# An antibody Fv against an acidic helical site on a Sphingomonas protein

A surface that mixes carboxylates with hydrocarbon side chains poses a chemical problem: burying the hydrocarbon releases water favorably, but burying a charge without a partner is costly. The site studied here, on the surface-adhesin protein E-like domain-containing protein of Sphingomonas guangdongensis, combined an acidic helical stretch with nonpolar strand residues and a flanking loop.

Target sequence: MTRRFKFMTALAGLALAGCSAAAQDDVGDNVTYDLNVEDAEADELEAQADALEAMADAAETNPDPNAWVFVTISNDNSVYKIRERDRQRITGVGSFWTEANHLLNKTVQYRKTKTLNRIDCPNETITLVSFTNYKADGGVLDTDNIPTYQQSTAPIVPDSIADHFMQFVCKP

Starting Fv: VH: QVQLQQSGPELEKPGASVKISCKASGYAFLLYRINWVKQSHGKSLEWIGLILPLYDAASYNQKFRGKATLTVDKSSSTAYMDLLSLTSEDSAVYFCARRGPNESGSAYWGSGTPVTVSS VL: DIELTQSPAIMSASPGEKVTMTCSASSSVSSIHWYQQKSGTSPKRWIYDTSNLASGVPGRFSGSGSGNSYSLTISSVEAEDDATYYCQQEKRSSRTFGSGTKVEIK

Modelled complex:
Amino acid sequence: MTRRFKFMTALAGLALAGCSAAAQDDVGDNVTYDLNVEDAEADELEAQADALEAMADAAETNPDPNAWVFVTISNDNSVYKIRERDRQRITGVGSFWTEANHLLNKTVQYRKTKTLNRIDCPNETITLVSFTNYKADGGVLDTDNIPTYQQSTAPIVPDSIADHFMQFVCKP
Amino acid sequence: QVQLQQSGPELEKPGASVKISCKASGYAFLLYRINWVKQSHGKSLEWIGLILPLYDAASYNQKFRGKATLTVDKSSSTAYMDLLSLTSEDSAVYFCARRGPNESGSAYWGSGTPVTVSS
Amino acid sequence: DIELTQSPAIMSASPGEKVTMTCSASSSVSSIHWYQQKSGTSPKRWIYDTSNLASGVPGRFSGSGSGNSYSLTISSVEAEDDATYYCQQEKRSSRTFGSGTKVEIK
């Protein structure tokens, strides 16, 4: 119950936060983190930026179908990726994995999440099927394969995180 | 194709401020740094700073701290530079630039924004 | 910051001549990039990671060096090579350009 409540909250946060975050976070927000400060957080931020550029460079030249590709970022700084092979793959109802990097997300203790989603492209709904949370050292914190009767299906809200997933995986 | 489209020339008086834009297209804007570079008439290039759009994080050349402020608008794929408290020494052409693949230097440059500060 | 000193500041050459310019770093760097800039235009990436020619750069250009000392060579200059050439280093959170070498072709 507690861990399903955590994931129900995370799924609701995914759909709701992504909508609010994507649409509103970029408007009027003028606060900028100063990288000239010599601290571990600044160094880690630059290392993450280097990794993102390397991934984007590879995608521009020779996309690897198994590579995780950037899709969106949440208001609380979780970076979401989907595998290149799932780009515009789904017609109708289908499933796909997402990977969330929580390194800069101060609201959660786990550092990475892999989530199995089911999407209904024509009806614009998304369902959380299973997830695995990871610790900073890469070790598994917990895993849940959600029984069908406990799975929660949500409408995909425009400009939400789930909307970005839909735009990436659904074939027009 | 990667394009960086900069705002047009600015003419200002000492003490004013100016905001220069750099609209990016043809690539994943959030995933790449944008560098800003100053070139005074007949002089070399000076690195002002960079911004990491995904993280809203900027790094500045110490010479330009307090003079330049870097921001982004993620929804419009646009980077901005504000120059504050303008003096005649700020008269220059200002460029935005993006790195090439595999840290291969600045491969893509905006056309430059001339700023002239005169009394 | 790492200071980059370019020599010579200005040089003249006739078509067909070999020219070499240098970029000296105040402390060791891992590599240098070179940019060509013609009057009134934006810089163009010319050589990256010391020795790799950017797309479209003629084979008469070459780059070499390591540590503190780098060079750009044009084996046989042509009129279109009339430009200013800048070196650059890219250490994390620090990017510096050289003072430039202006090449004038008769």

All structures and changes in binding were predicted by computation, and none was measured. The prefixes H: and L: mark the binder's heavy and light chains, numbered sequentially; unprefixed residues belong to the target. At each step, a script mutated the best design so far, called the template, and the variant was compared with it.

## CDR loops along the helix and flanking loop

In step 1, the binder was altered by H:P101V, and its predicted grip on the target tightened. Valine lay against Asp57 just as the CDR-H3 proline had, so local contacts did not explain the gain. Elsewhere, H:Arg33 added a salt bridge to Glu46, perhaps because removing the proline ring let the loops settle differently. The variant became the template.

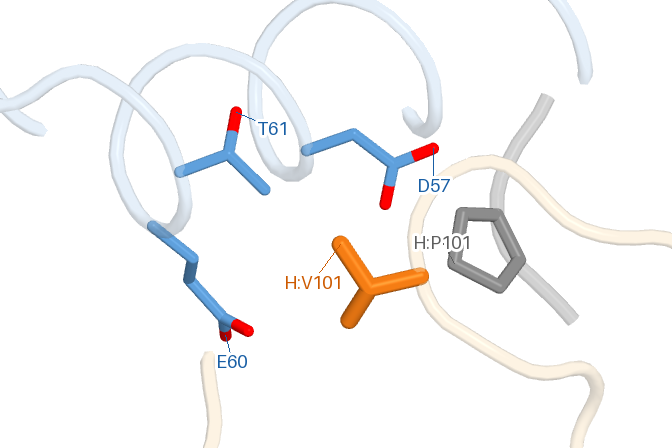
H:P101V near Asp57, Glu60 and Thr61, with the old side chain in gray, the new one in orange and target residues in blue. In every panel, a dashed line is a polar contact in that particular model; the text counts only contacts that most of the models share.

Upon H:Y32F/D56V/A57V in step 2, the complex was predicted to form about as readily. In CDR-H1, phenylalanine kept the tyrosine's contacts with Glu53 and Ala56 but lost its hydrogen bonds to Asp57, suggesting that the hydroxyl was dispensable. In CDR-H2, H:Val56 only grazed the target, and H:Val57 met Tyr33 and Leu45 as alanine had. The template was kept.

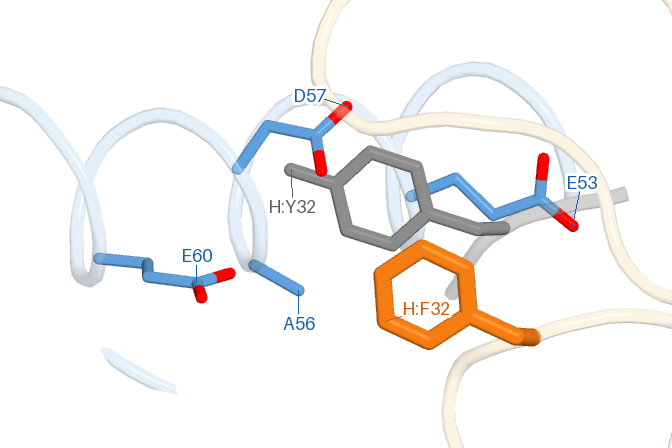
H:Y32F beside Glu53, Ala56, Asp57 and Glu60.

In simulations of step 3, the H:A28P/L:S94R variant was predicted to bind more favorably than the template and replaced it. Neither original residue had held a steady contact. The CDR-H1 proline just brushed Ala56, whereas the CDR-L3 arginine formed a salt bridge with Glu38 and a hydrogen bond to the Asn36 backbone. A long cation reaching the acidic loop was a plausible cause, although neither mutation was tested alone.

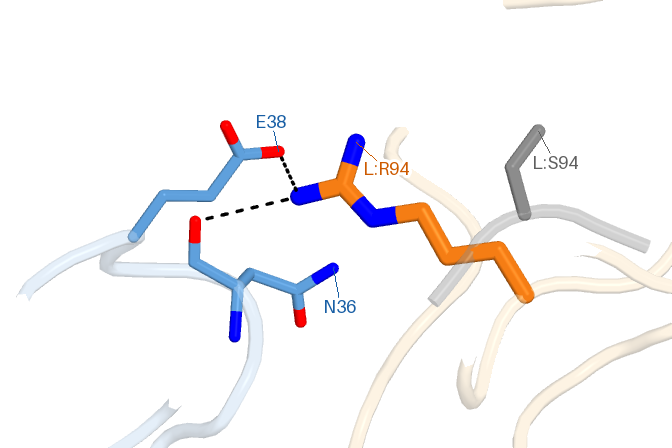
L:S94R near Asn36 and Glu38, with the old binder laid onto the new pose.

As for H:S59M in step 4, the variant was expected to bind much like the template, which was retained. This CDR-H2 serine had touched Leu35 and hydrogen-bonded to Asn36. Methionine gave up that bond but extended to Ala42, Leu45 and Glu46, so the added packing may merely have offset lost polar contacts.

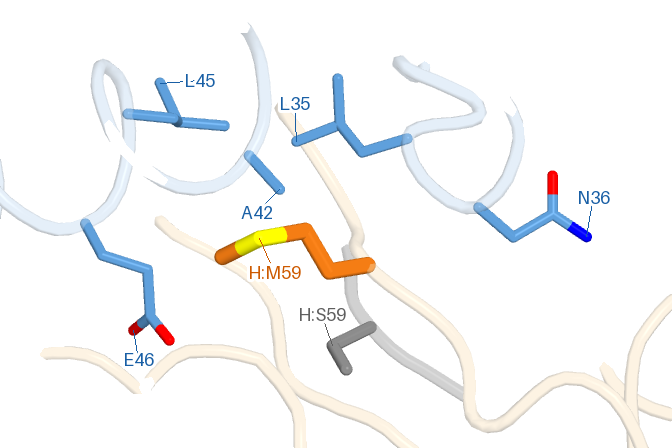
H:S59M among Leu35, Asn36, Ala42, Leu45 and Glu46.

## CDR-H1 and its neighbors

In step 5, H:L31Y/Y55R/N102S loosened the predicted grip and was not kept. H:Tyr55 of CDR-H2 had nestled among Leu45, Gln48, Ile73, Val79 and Leu104, a largely nonpolar patch ill suited to a charge; arginine made only a hydrogen bond to Gln48. H:Tyr31 lost the leucine's contacts with Leu52 and Met55, H:Ser102 lost the asparagine's bond to Thr61, and the binder moved. Any of these could have contributed.

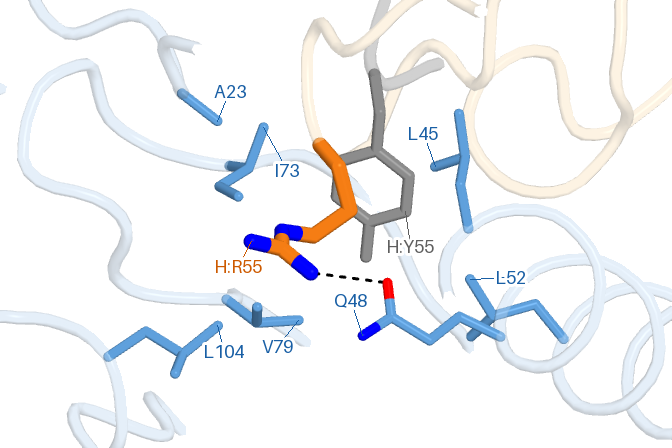
H:Y55R with Leu45, Gln48, Leu52, Ile73, Val79 and Leu104.

Upon H:L30M/R33L in step 6, the modelled complex formed far less readily, and the template stayed. H:Arg33 had formed salt bridges with Glu46, Asp50 and Glu53, which recur on one helical face. Leucine preserved the Ala49 contact and the backbone hydrogen bond to Glu53 but could not balance those charges. H:Met30 also lost touch with Phe70, and the Fv was displaced.

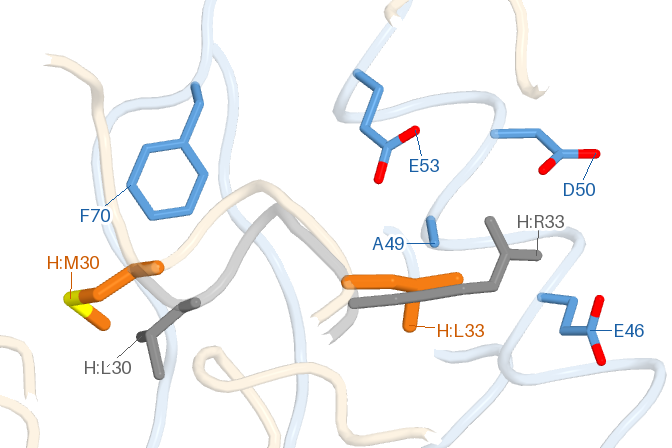
H:R33L and H:L30M with Glu46, Ala49, Asp50, Glu53 and Phe70.

In simulations of step 7, H:R33I/L:R94Y was predicted to bind far less favorably and was discarded. The mutations removed the cations facing both the helical carboxylates and Glu38. The Fv could not be placed reliably, so the new contacts remained unknown.

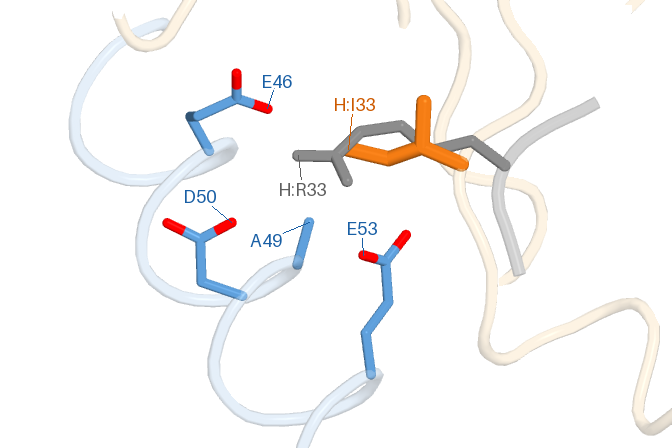
H:R33I with Glu46, Ala49, Asp50 and Glu53.

With H:R33N alone, in step 8, binding was predicted to be far looser, and the template again stood. The Fv adopted a different orientation, in which the asparagine hydrogen-bonded to Ser152. This single mutation isolated the position: since neither aliphatic nor short polar residues had served, arginine's charge and reach were probably what mattered.

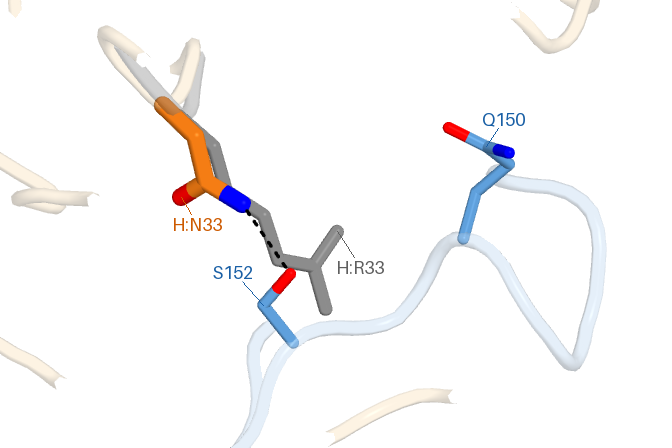
H:R33N near Gln150 and Ser152, with the old binder laid onto the new pose.

In step 9, the binder was altered by H:L30F/Y32R/A58L, which weakened its computed hold and was rejected. H:Phe30 extended the leucine's Phe70 contact to Thr72 and Ile73, and H:Arg32 paired with Asp57 and Glu60 while leaving Ala56. However, the backbone hydrogen bonds from H:Ala58 to Tyr33 and Leu35 vanished, and H:Tyr55 slipped off Leu45 and Gln48 as the Fv moved. The new salt bridges apparently did not compensate.

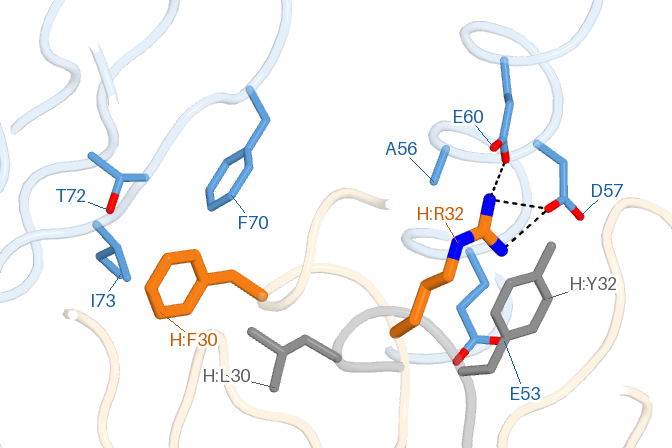
H:Y32R and H:L30F with Glu53, Asp57, Glu60, Phe70, Thr72 and Ile73.

## CDR-H3, CDR-L3 and the CDR-H2 tip

Upon H:R99M/L:R94K in step 10, the complex was predicted to form about as readily, leaving the template unchanged. Methionine gave up the CDR-H3 salt bridges to Glu53 and Asp57, and lysine lost the Glu38 bridge, only skimming Asn36. The contacts did not explain this tolerance, but it suggested that salt bridges here differed widely in value.

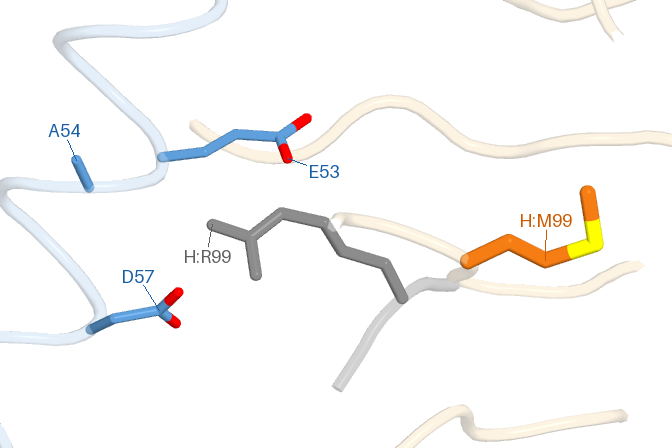
H:R99M near Glu53, Ala54 and Asp57.

In simulations of step 11, H:Y32F/Y55L/A57P was computed to bind less favorably and was dropped. H:Leu55 kept only Gln48 from the tyrosine's patch, H:Pro57 traded Leu35 for Leu45, and the Fv was repositioned. H:Phe32 again lacked the Asp57 bonds, but its tolerance in step 2 pointed to the CDR-H2 mutations as the likelier cause.

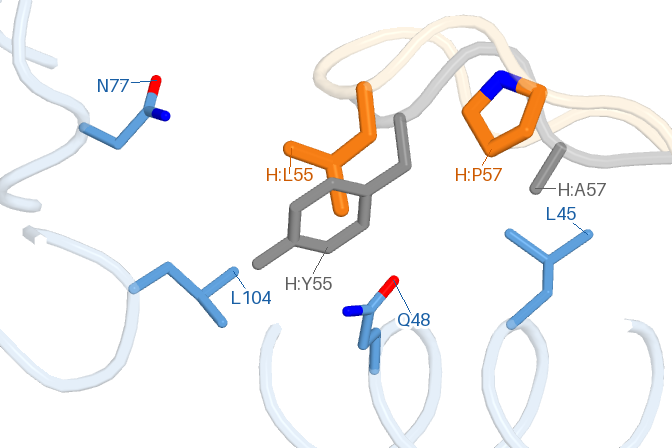
H:Y55L and H:A57P with Leu45, Gln48, Asn77 and Leu104, with the old binder laid onto the new pose.

As for H:G100M/L:R94Y in step 12, the variant was expected to bind more loosely and was not adopted. Methionine made no lasting contact where glycine had grazed Asp57, and tyrosine lost the arginine's bonds to Asn36 and Glu38. Because lysine had lost those bonds too, the cost may have come from removing the positive charge or the flexible glycine.

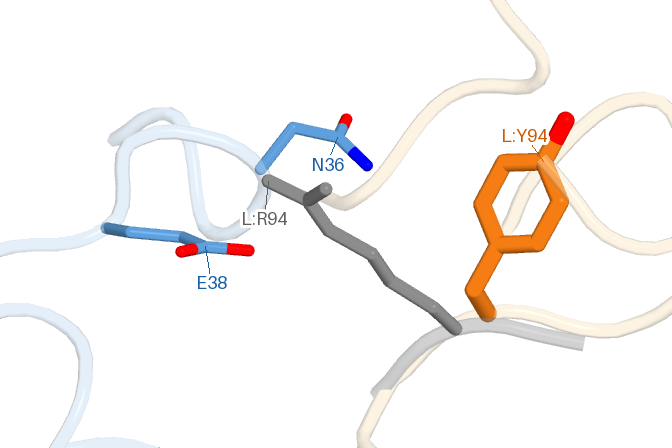
L:R94Y near Asn36 and Glu38.

In step 13, H:Y55M/D56N loosened the modelled grip, so the template remained. H:Asn56 gained hydrogen bonds to the backbone of Asp29 and Val31, but H:Met55 made only glancing contact with Tyr33 and Gln48, and the binder moved. A flexible nonpolar chain appeared to be a poor substitute for the broad ring.

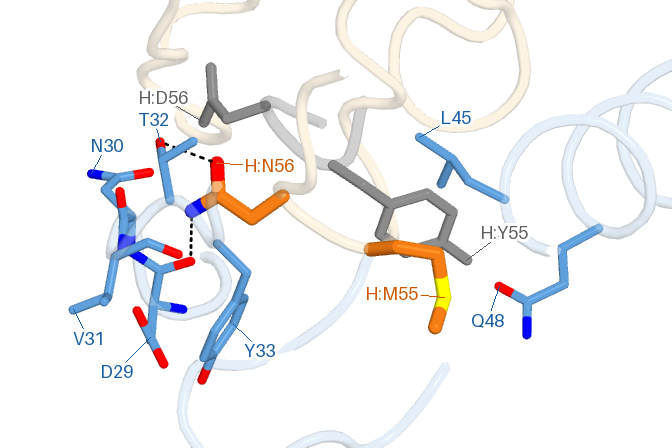
H:Y55M and H:D56N with Asp29, Val31, Tyr33, Leu45 and Gln48.

Upon H:Y32N/Y55T in step 14, the complex was computed to form far less readily, and the variant was set aside. H:Asn32 retained only the Glu53 contact. H:Thr55, probably too short to reach the nonpolar patch, made no steady contact, and neighboring H:Leu54 left Phe70 as the Fv shifted.

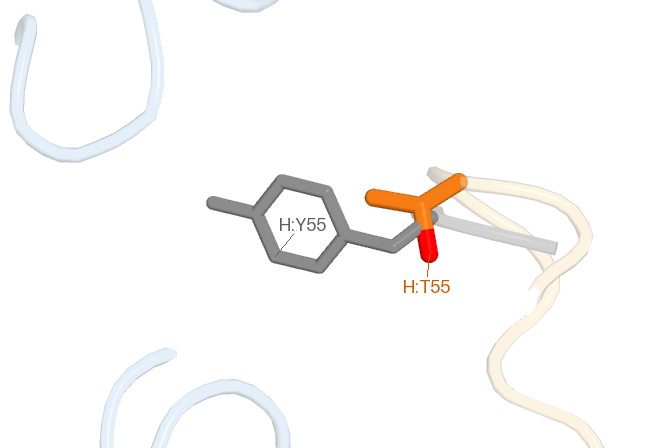
H:Y55T, with the old binder laid onto the new pose and no target residue close enough to be drawn.

## The helix and the adjoining nonpolar surface

In simulations of step 15, H:Y32N/A57I/V101M was predicted to bind more favorably and became the template. In a shifted arrangement, H:Ile57 spanned Leu35 and Leu45, where alanine had reached only Leu35, and H:Met101 stretched from Asp57 to Glu60. The larger nonpolar side chains may have improved the fit, though none was tested alone. H:Asn32 again touched only Glu53, so its presence here implicated H:Y55T in the loss at step 14.

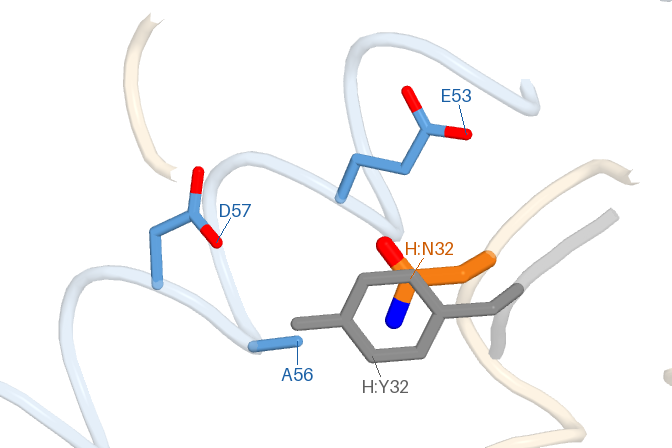
H:Y32N near Glu53, Ala56 and Asp57.

With H:I57M in step 16, predicted binding was much like that of the template, which was kept. Methionine held Leu45 but released Leu35, while H:Leu52 gained contact with the target's Leu52. The position seemed to accept differently shaped nonpolar side chains.

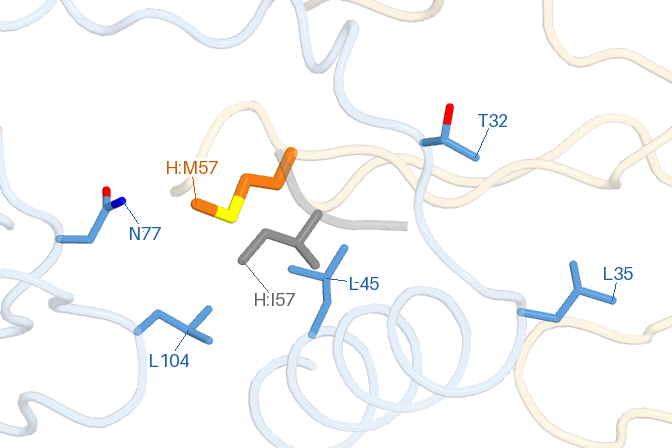
H:I57M with Thr32, Leu35, Leu45, Asn77 and Leu104.

In step 17, the binder was altered by H:L54S/L:R92N, and its predicted grip loosened greatly; the template was retained. H:Leu54 had rested against Leu52, Phe70, Ile73 and Val79, of which serine kept only Phe70. L:Arg92 had lain along Glu46 and Ala47, bonded to the Asp43 backbone and paired with Asp50, whereas asparagine merely brushed Asp43. Nonpolar packing and charge pairing were lost together, so their costs could not be separated.

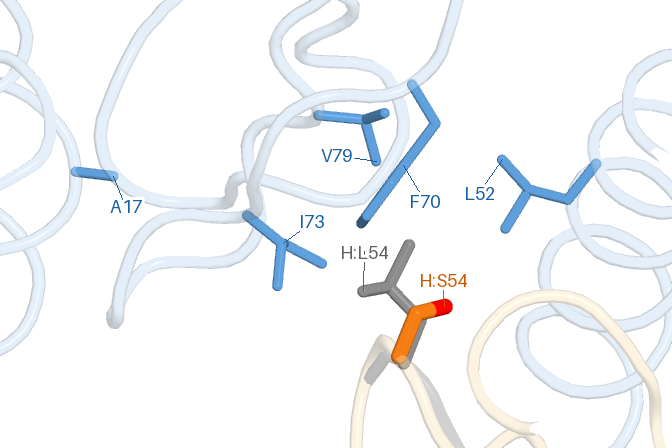
H:L54S with Leu52, Phe70, Ile73 and Val79.

## The whole interface

The best design was that of step 15, carrying H:A28P/Y32N/A57I/P101M and L:S94R. It was predicted to bind far better than the starting Fv, with moderate confidence in the modelled interface.

Final Fv: VH: QVQLQQSGPELEKPGASVKISCKASGYPFLLNRINWVKQSHGKSLEWIGLILPLYDIASYNQKFRGKATLTVDKSSSTAYMDLLSLTSEDSAVYFCARRGMNESGSAYWGSGTPVTVSS VL: DIELTQSPAIMSASPGEKVTMTCSASSSVSSIHWYQQKSGTSPKRWIYDTSNLASGVPGRFSGSGSGNSYSLTISSVEAEDDATYYCQQEKRSRRTFGSGTKVEIK

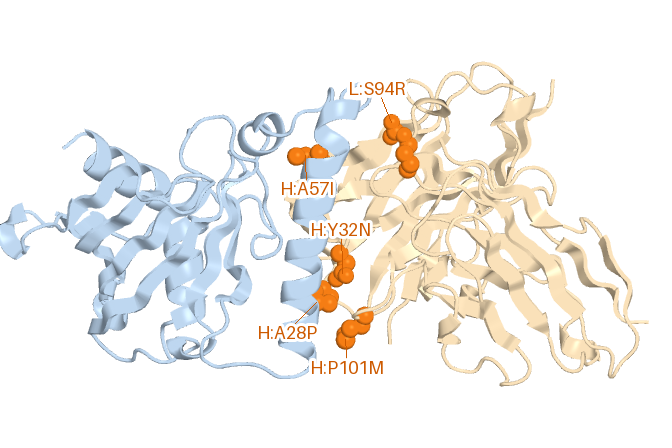
The final complex, with the target in pale blue, the binder in pale orange and side chains that differ from the start as orange spheres.

The predictions favored long cations facing the acidic helix, above all H:Arg33 against Glu46, Asp50 and Glu53. With less direct support, they favored L:Arg92 near Asp50 and a cation at L:94, whose arginine paired with Asp39 in the final model. On the nonpolar surface, they favored H:Tyr55 against Ile73, Val79 and Leu104, and H:Leu54 against Phe70 and its neighbors, although both were only ever changed alongside other residues. Isoleucine or methionine suited H:57 beside Leu45, valine or methionine suited H:101 over Asp57, and H:32, H:59 and H:99 allowed some substitution.

The changes to avoid, by these predictions, were neutralizing H:Arg33, replacing the H:Tyr55 ring with a charged, small or aliphatic side chain, and shortening H:Leu54 and L:Arg92 together. Extra hydrogen bonds or salt bridges brought no predicted gain when the nonpolar patch was disturbed at the same time.